# Nanobody substitutions against a Pam3 plug gp18 domain protein

The target is the cyanophage baseplate Pam3 plug gp18 domain-containing protein from Salibacterium, or possibly one domain of it.

Target sequence: MAYLPFFRDQVPFSYEIELAGATFELEYHYNSKHDYYTVDLRRNGEILAAGQKIVYGKPLFDDYVNEDFPEVTIVPRDPSGNNTEVNRETLGQTVFLMIEDGEGDA

Starting nanobody (VHH), numbered sequentially along the chain: EVQLQASGGGLVQPGGSLRLSCAASGIRVGKVIMSWYRQAPGKQREVVATILEGGGTLYQDSVEGRFTISRDMAKNTVYLQMNSLKPEDTAVYFCNALDLSRSVREYWGQGTQVTVSS

Structure prediction before any mutation:
């Protein structure tokens, strides 16, 4: 079961990652007033999406219909099903940015 | 076939050091995300360190400053240098490779036991 690297105590932080054959930069931030995380997406130094709230069960960047976006589905989920919120107590601990490729069921 | 062979575990006293090695075949360590996970008895497996395709490194807060992940491209091997070991670091350590270049492929090595005890 694959998920994106996320280390909550390192936020804000960023990294370059290859997704479906193209290189992207992900940058994570935390909103302490409302207890949520956001992610920015860049490609070739250009911002494709900024300040995207990470919401349980909602695919990242799902509001975008643009071929420049990663051709993978990334969904915040708790594999155990016990947690249904994304906040500083859950993301990176029990809730993970799961990469859905459809056929990880070997 | 992709294989990951983890080694270097053992028994060490608190404050000691160990170096874990993960020899890879069937993939290039510079082309995939390489991570070390650990699992203590009765606990969930957790990621402790990651080295990304481009060489960037990320660490769990509890090991930052004590553990160093690195790689040797010529030997196709990833390392975890573990310094200032504590009893809380006692676990089976696993090497993981995640290839996101075309489709999502994840590979696990066998575990190597690290025991920190006086």
């Amino acid at each position: 079961m694959a998920y994106l690297p996320f280390f909550r105590d390192q936020v804000p932080f960023s990294y370059e990652i290859e997704l479906a054959g193209a290189t992207f930069e992900l940058e994570y931030h935390y909103n302490s007033k409302h207890d949520y995380y956001t992610v920015d997406l860049r490609r070739n130094g250009e911002i494709l999406a900024a300040g995207q709230k990470i919401v349980y069960g909602k695919p990242l960047f799902d509001d975008y219909v643009n071929e420049d976006f990663p051709e993978v589905t990334i969904v915040p989920r708790d594999p155990s099903g016990n947690n249904t919120e994304v906040n500083r107590e859950t993301l990176g601990q029990t809730v993970f940015l799961m990469i859905e490729d459809g056929e990880g069921d070997a | 076939e992709v294989q990951l062979q983890a080694s270097g575990g053992g028994l060490v006293q608190p404050g000691g050091s160990l170096r874990l090695s993960c020899a890879a075949s069937g993939i290039r360590v510079g082309k995939v995300i390489m991570s070390w996970y650990r699992q203590a008895p009765g606990k969930q497996r957790e990621v402790v360190a990651t080295i990304l395709e481009g060489g960037g490194t990320l660490y769990q807060d509890s090991v930052e400053g004590r553990f160093t992940i690195s790689r040797d491209m010529a030997k196709n091997t990833v390392y975890l240098q573990m310094n200032s070991l504590k009893p809380e670091d006692t676990a089976v350590y696993f090497c993981n490779a995640l290839d996101l270049s075309r489709s999502v492929r994840e590979y696990w090595g066998q575990g190597t036991q690290v025991t920190v005890s006086s």

All structures and binding outcomes here are computed predictions, and none comes from a laboratory measurement.

## L52P

With L52P in CDR2, the nanobody is predicted to bind worse than the starting design. Proline still meets the target's Tyr15, as leucine did, but the binder's Leu100 loses its contact with target Ile17. Proline has a shorter reach and restricts the backbone, so it may cover this hydrophobic surface less well or shift how the binder sits. The starting design remains the running best.

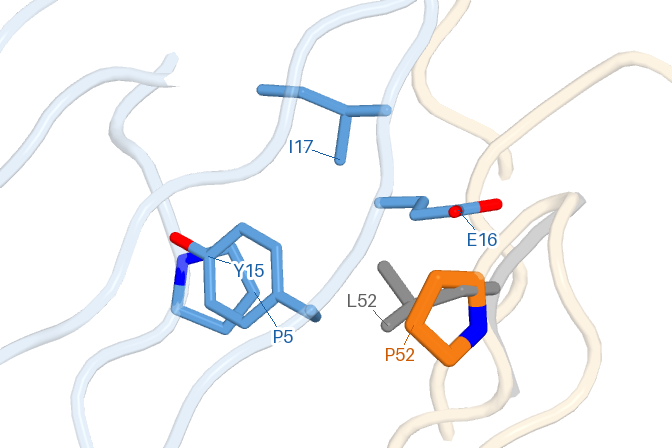
L52P near target Pro5, Tyr15, Glu16 and Ile17, with the old side chain in gray, the new one in orange and target residues in blue. Each close-up shows one of several predicted models, with close polar atoms joined by dashes; some don't hold up in repeat predictions, and the text doesn't count them.

## E106S

E106S, in CDR3, is expected to enhance affinity. Serine does what glutamate did, forming a hydrogen bond to the backbone of target Met1 and resting against Ala2. The differences lie elsewhere. The binder's Val104 gains a contact with target Glu100, and its Asp61 no longer sits close to the like-charged target Asp9, although its Ser101 gives up a backbone hydrogen bond to target Gly21.

A small, neutral side chain may let CDR3 settle more comfortably, and shedding a negative charge plausibly helps against an acidic target. This variant becomes the running best.

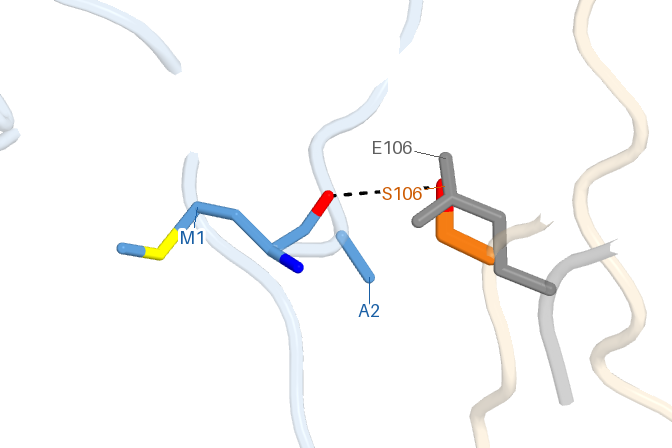
E106S beside target Met1 and Ala2.

## L58W

The CDR2 substitution L58W is predicted to diminish binding sharply. In the running best, Leu58 lies against an aromatic cluster formed by target Phe7, Phe13 and Tyr15. With tryptophan there, the binder has no reliably modelled placement, so its new contacts cannot be read. The likely difficulty is bulk, since an indole ring needs much more room than leucine. The substitution is dropped.

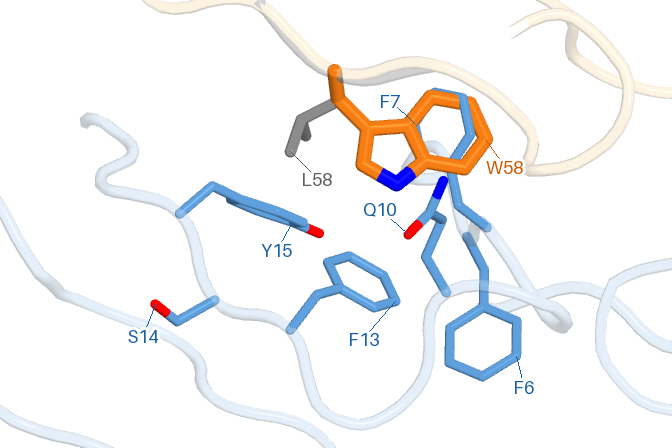
L58W, laid onto the earlier design's pose, among target Phe6, Phe7, Gln10, Phe13, Ser14 and Tyr15.

## L58I/L98V

The L58I/L98V variant is predicted to bind far worse than the running best. Ile58 keeps target Phe7 and Tyr15 but misses Phe13. In CDR3, Leu98 lies against target Leu4, whereas the shorter Val98 only grazes target Ala2, Tyr3 and Ile99. Both positions lose a hydrophobic partner, and this variant alone cannot show which loss matters more. The pair is not kept.

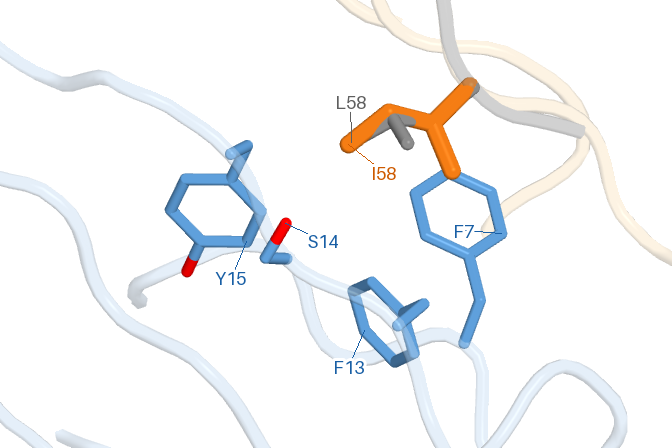
The L58I substitution of this pair, with target Phe7, Phe13, Ser14 and Tyr15.

## L98I

L98I on its own is expected to reduce affinity greatly. Ile98 contacts target Ala2 in place of Leu4, and the binder's Val104 loses target Glu100. Isoleucine is the same size as leucine but, like valine, branches next to the backbone. Both replacements lose Leu4, which suggests that this site needs leucine's shape as well as its hydrophobicity. L98V could therefore explain much of the previous result, though that remains an inference. Leu98 stays.

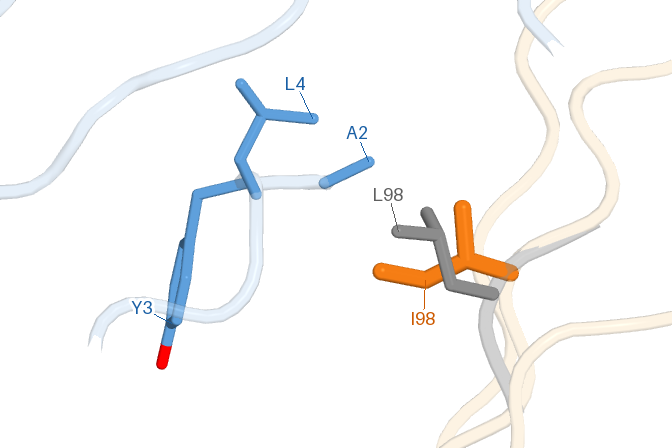
L98I next to target Ala2, Tyr3 and Leu4.

## L58Y/Y59W

Combining L58Y/Y59W in CDR2 is predicted to diminish binding severely. In the running best, Leu58 meets the target's aromatic cluster and Tyr59 makes a backbone hydrogen bond to target Gln10. The variant yields no trustworthy arrangement of the complex. Tryptophan could in principle make the same backbone bond, and a ring at 58 echoes L58W, so crowding there is a reasonable suspicion. Neither substitution is tested alone, however, and neither is carried forward.

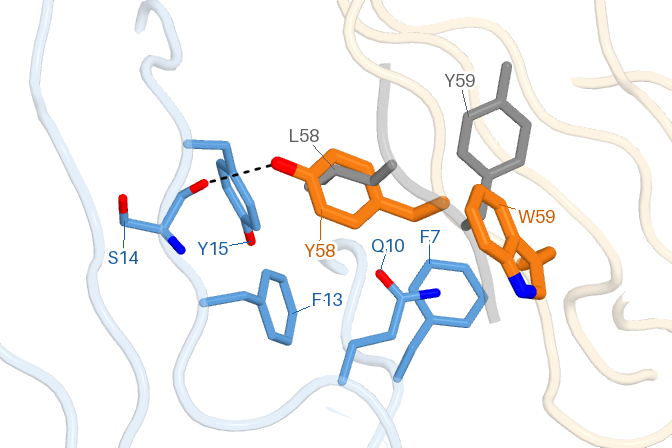
L58Y/Y59W with target Phe7, Gln10, Phe13, Ser14 and Tyr15.

## L58G/S103G

With L58G/S103G, the binder is predicted to bind much worse. Glycine at 58 removes the side chain that meets target Phe7, Phe13 and Tyr15, while Ser103 in CDR3 has only a glancing contact with target Asp101 to lose. The variant cannot be placed on the target with confidence. The missing hydrophobic side chain seems the likelier cause, but two new glycines could also loosen the loops. The running best is unchanged.

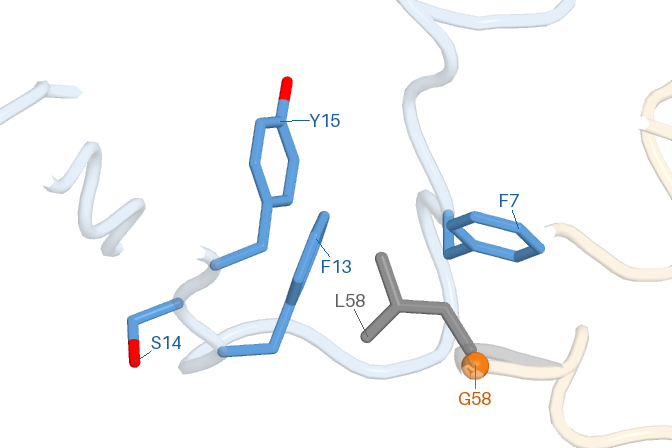
L58G, laid onto the earlier design's pose, facing target Phe7, Phe13, Ser14 and Tyr15.

## G30S/R105L

G30S/R105L is expected to leave affinity about the same. Neither position 30 in CDR1 nor position 105 in CDR3 makes a consistent contact with the target, before or after. That probably explains why even trading a charged arginine for leucine has so little effect. The pair is not adopted.

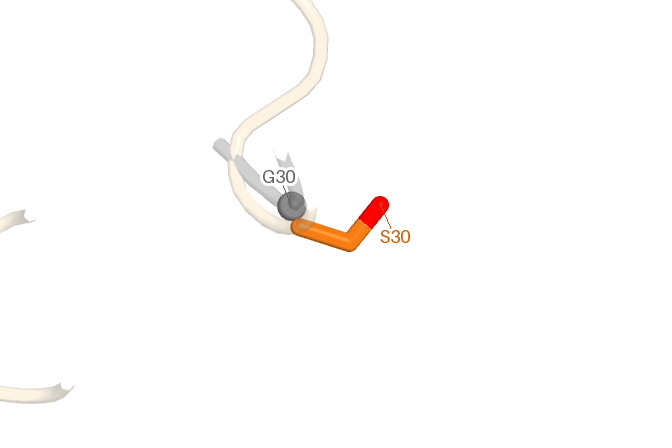
G30S, with no target residue close enough to be drawn.

## I33V

Predicted binding is essentially unchanged by I33V in CDR1. Valine is one methyl group shorter than isoleucine and still reaches target Ile17, so that group appears to be dispensable. The running best keeps Ile33.

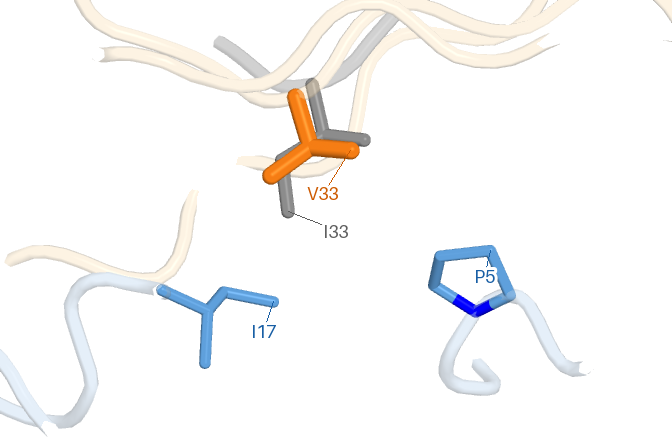
I33V near target Pro5 and Ile17.

## L100M

L100M, in CDR3, is expected to reduce affinity substantially. Leu100 contacts target Ile17 and Ile99, whereas methionine keeps Ile99 and exchanges Ile17 for Leu19. The binder's Leu98 gains target Ile99, but its Leu58 loses target Phe13 and its Val104 loses target Glu100.

These changes reach both CDR2 and CDR3, suggesting that the longer, more flexible methionine alters the seating of the whole binder. A compact, branched side chain seems to suit this aliphatic patch better, and Leu100 is retained.

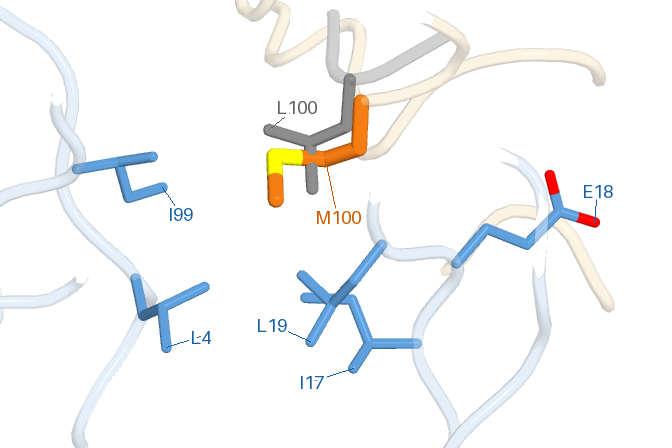
L100M among target Leu4, Ile17, Glu18, Leu19 and Ile99.

## G56Q/L58I

Together, G56Q/L58I in CDR2 are predicted to boost binding. Gly56 has no lasting contact with the target, while Gln56 forms a hydrogen bond to the backbone of target Ser14 and lies against Tyr15. Ile58 keeps leucine's partners, target Phe7, Phe13 and Tyr15. The binder's Glu53 is also no longer close to the like-charged target Glu18.

Glutamine's amide is well suited to an exposed backbone group on a strand, and its new contacts offer a plausible explanation. Neither substitution is tested alone, so the gain belongs to the pair. Isoleucine is at least tolerated at 58, which adds to the suspicion about L98V in the earlier pairing. Both substitutions enter the running best.

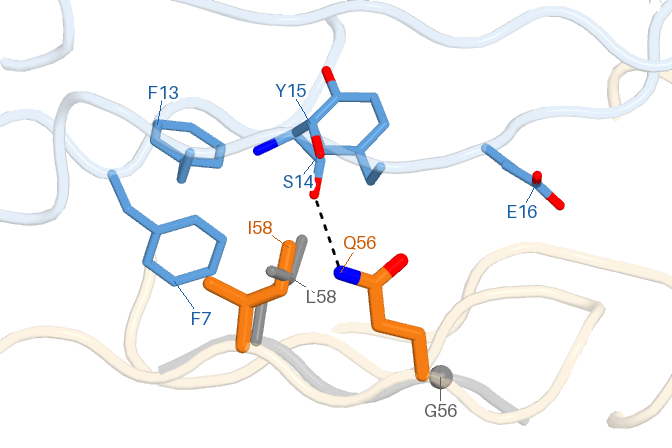
G56Q/L58I alongside target Phe7, Phe13, Ser14, Tyr15 and Glu16.

## Q56F

Following this with Q56F gives a variant that is predicted to bind far worse. No dependable binding mode emerges. Phenylalanine cannot reproduce glutamine's hydrogen bond to target Ser14, but that is unlikely to be the whole reason, because designs with Gly56 dock without it. A rigid ring may simply not fit beside the target strand around Tyr15. Gln56 stays.

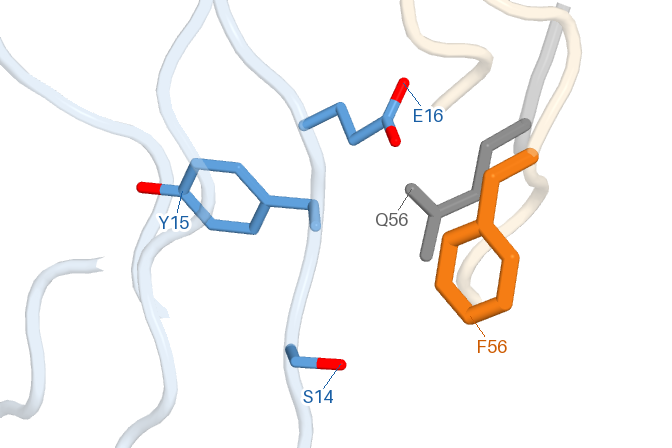
Q56F beside target Ser14, Tyr15 and Glu16.

## Y59L/L100H

A large drop in affinity is expected from Y59L/L100H. In the running best, the backbone of Tyr59 bonds to target Gln10, and Leu100 sits among target Ile17, Leu19 and Ile99. The variant's position on the target is too uncertain to assign contacts. A polar histidine ring is probably a poor match for that aliphatic patch, in keeping with the sensitivity seen with L100M, but Y59L may contribute too. Both are discarded.

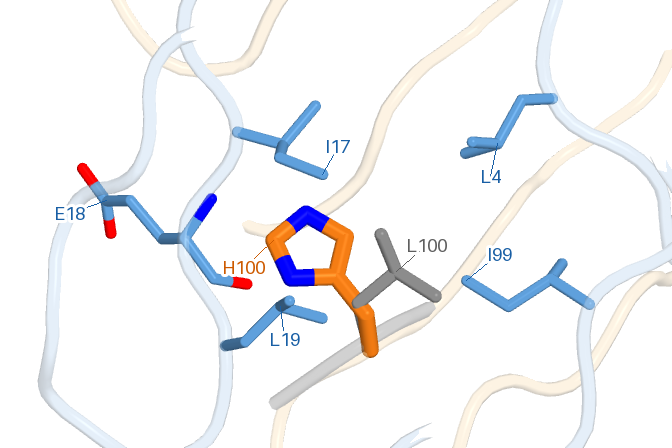
L100H, laid onto the earlier design's pose, with target Leu4, Ile17, Glu18, Leu19 and Ile99.

## L52F

The L52F variant is predicted to bind better than the running best. Leu52 contacts only target Tyr15, while phenylalanine extends across Pro5, Tyr15 and Ile17. The binder's Ser106 loses its hydrogen bond to the backbone of target Met1, apparently an affordable cost.

A flat aromatic ring suits proline, tyrosine and isoleucine neighbors alike. Taken with L52P, the result suggests that this site has spare hydrophobic surface for a larger side chain to cover. Phe52 is carried forward.

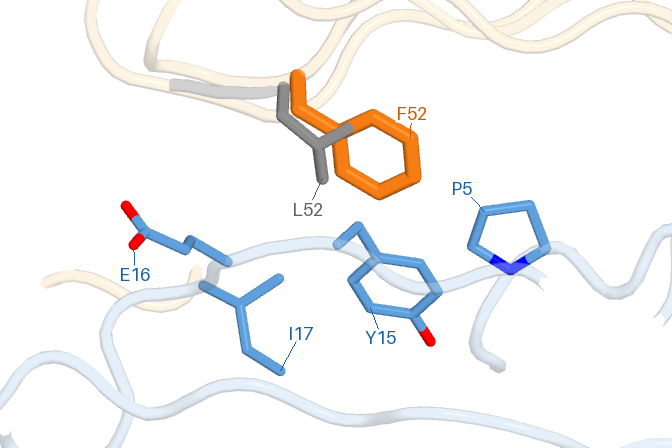
L52F with target Pro5, Tyr15, Glu16 and Ile17.

## R102Y

R102Y, in CDR3, makes little difference to predicted binding. Arginine and tyrosine both merely brush target Asp101. Arginine forms no steady salt bridge there despite its opposite charge, so there is probably little to lose, and the tyrosine ring finds no new partner. Arg102 remains.

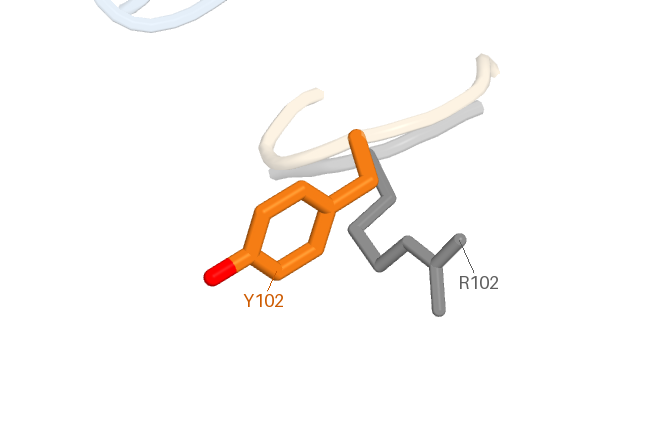
R102Y, with no target residue near enough to be shown.

## T50V

The CDR2 substitution T50V is predicted to diminish binding. Valine replaces threonine's hydroxyl with a methyl group and keeps the same partners, target Pro5 and Phe7, so the local contacts do not explain the result.

Elsewhere, the binder's Gln56 loses its hydrogen bond to target Ser14, its Glu64 loses the one to target Gln10, and its Ile58 loses target Phe13. Binder Glu53 also comes close to target Glu18 again. New contacts from binder Gln44 to target Gln93 and from binder Gln60 to target Phe7 apparently do not compensate. The hydroxyl may help hold CDR2 in position, and Thr50 is kept.

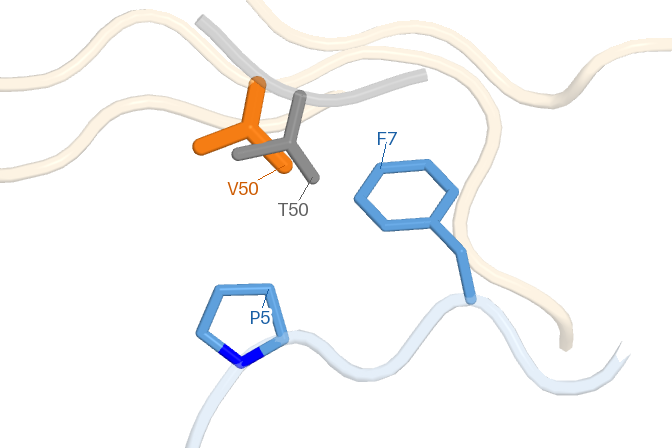
T50V against target Pro5 and Phe7.

## S103D

With S103D in CDR3, affinity is expected to stay roughly level. Serine makes only light contact with target Asp101, and aspartate puts a like charge near it. Any repulsion seems too weak to matter, perhaps because water screens it at the margin of the interface. The substitution is not taken up.

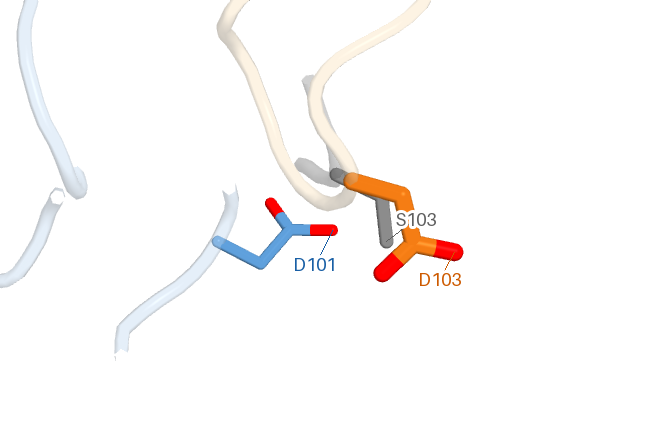
S103D near target Asp101.

## The final design

The best design overall carries L52F/G56Q/L58I/E106S. It is predicted to bind far better than the starting nanobody, and its interface is modelled with confidence.

Final sequence: EVQLQASGGGLVQPGGSLRLSCAASGIRVGKVIMSWYRQAPGKQREVVATIFEGGQTIYQDSVEGRFTISRDMAKNTVYLQMNSLKPEDTAVYFCNALDLSRSVRSYWGQGTQVTVSS

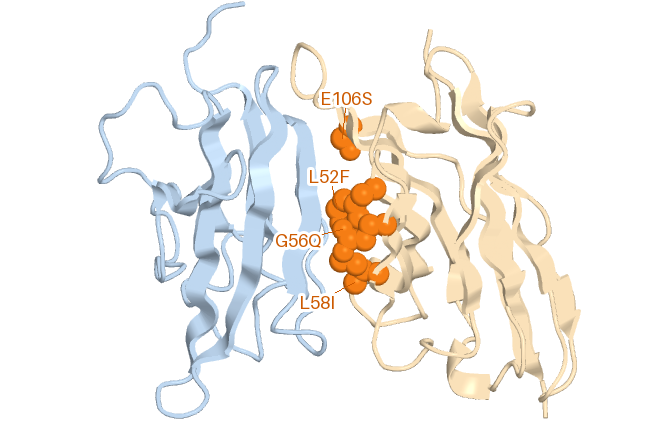
The whole final complex, with the target in pale blue, the binder in pale orange and the side chains that differ from the start as orange spheres.

## What this target wants from a binder

The predictions favor a closely fitted hydrophobic CDR2 over target Pro5, Phe7, Phe13, Tyr15 and Ile17. Binder position 52 does best with phenylalanine, while position 58 takes a medium aliphatic side chain, leucine or isoleucine. Threonine is preferred to valine at 50, and either isoleucine or valine at 33 in CDR1 reaches target Ile17. Glutamine at 56, favored together with Ile58, adds a hydrogen bond to the backbone of target Ser14.

In CDR3, the predictions favor leucine at both 98 and 100, against target Leu4 and Ile99 respectively, and serine over glutamate at 106, beside target Ala2. Binder Val104 lies along target Ile99 to Asp101 and makes a backbone hydrogen bond there. Further modelled support comes from binder Tyr59 and Glu64 bonding to target Gln10, and from the framework, where Tyr37 and Trp108 meet target Tyr3, Val47 meets target Phe7, and Gln44 meets target Thr94.

The predictions argue against proline at binder position 52, phenylalanine at 56, tryptophan at 58, isoleucine at 98 and methionine at 100. Tyrosine or glycine at 58, valine at 98, histidine at 100 and replacements of Tyr59 are also suspect, though each appears only in a pair. The substitutions tried at 30, 102, 103 and 105 show no clear effect of their own, so these peripheral positions look like the most forgiving places to vary the sequence.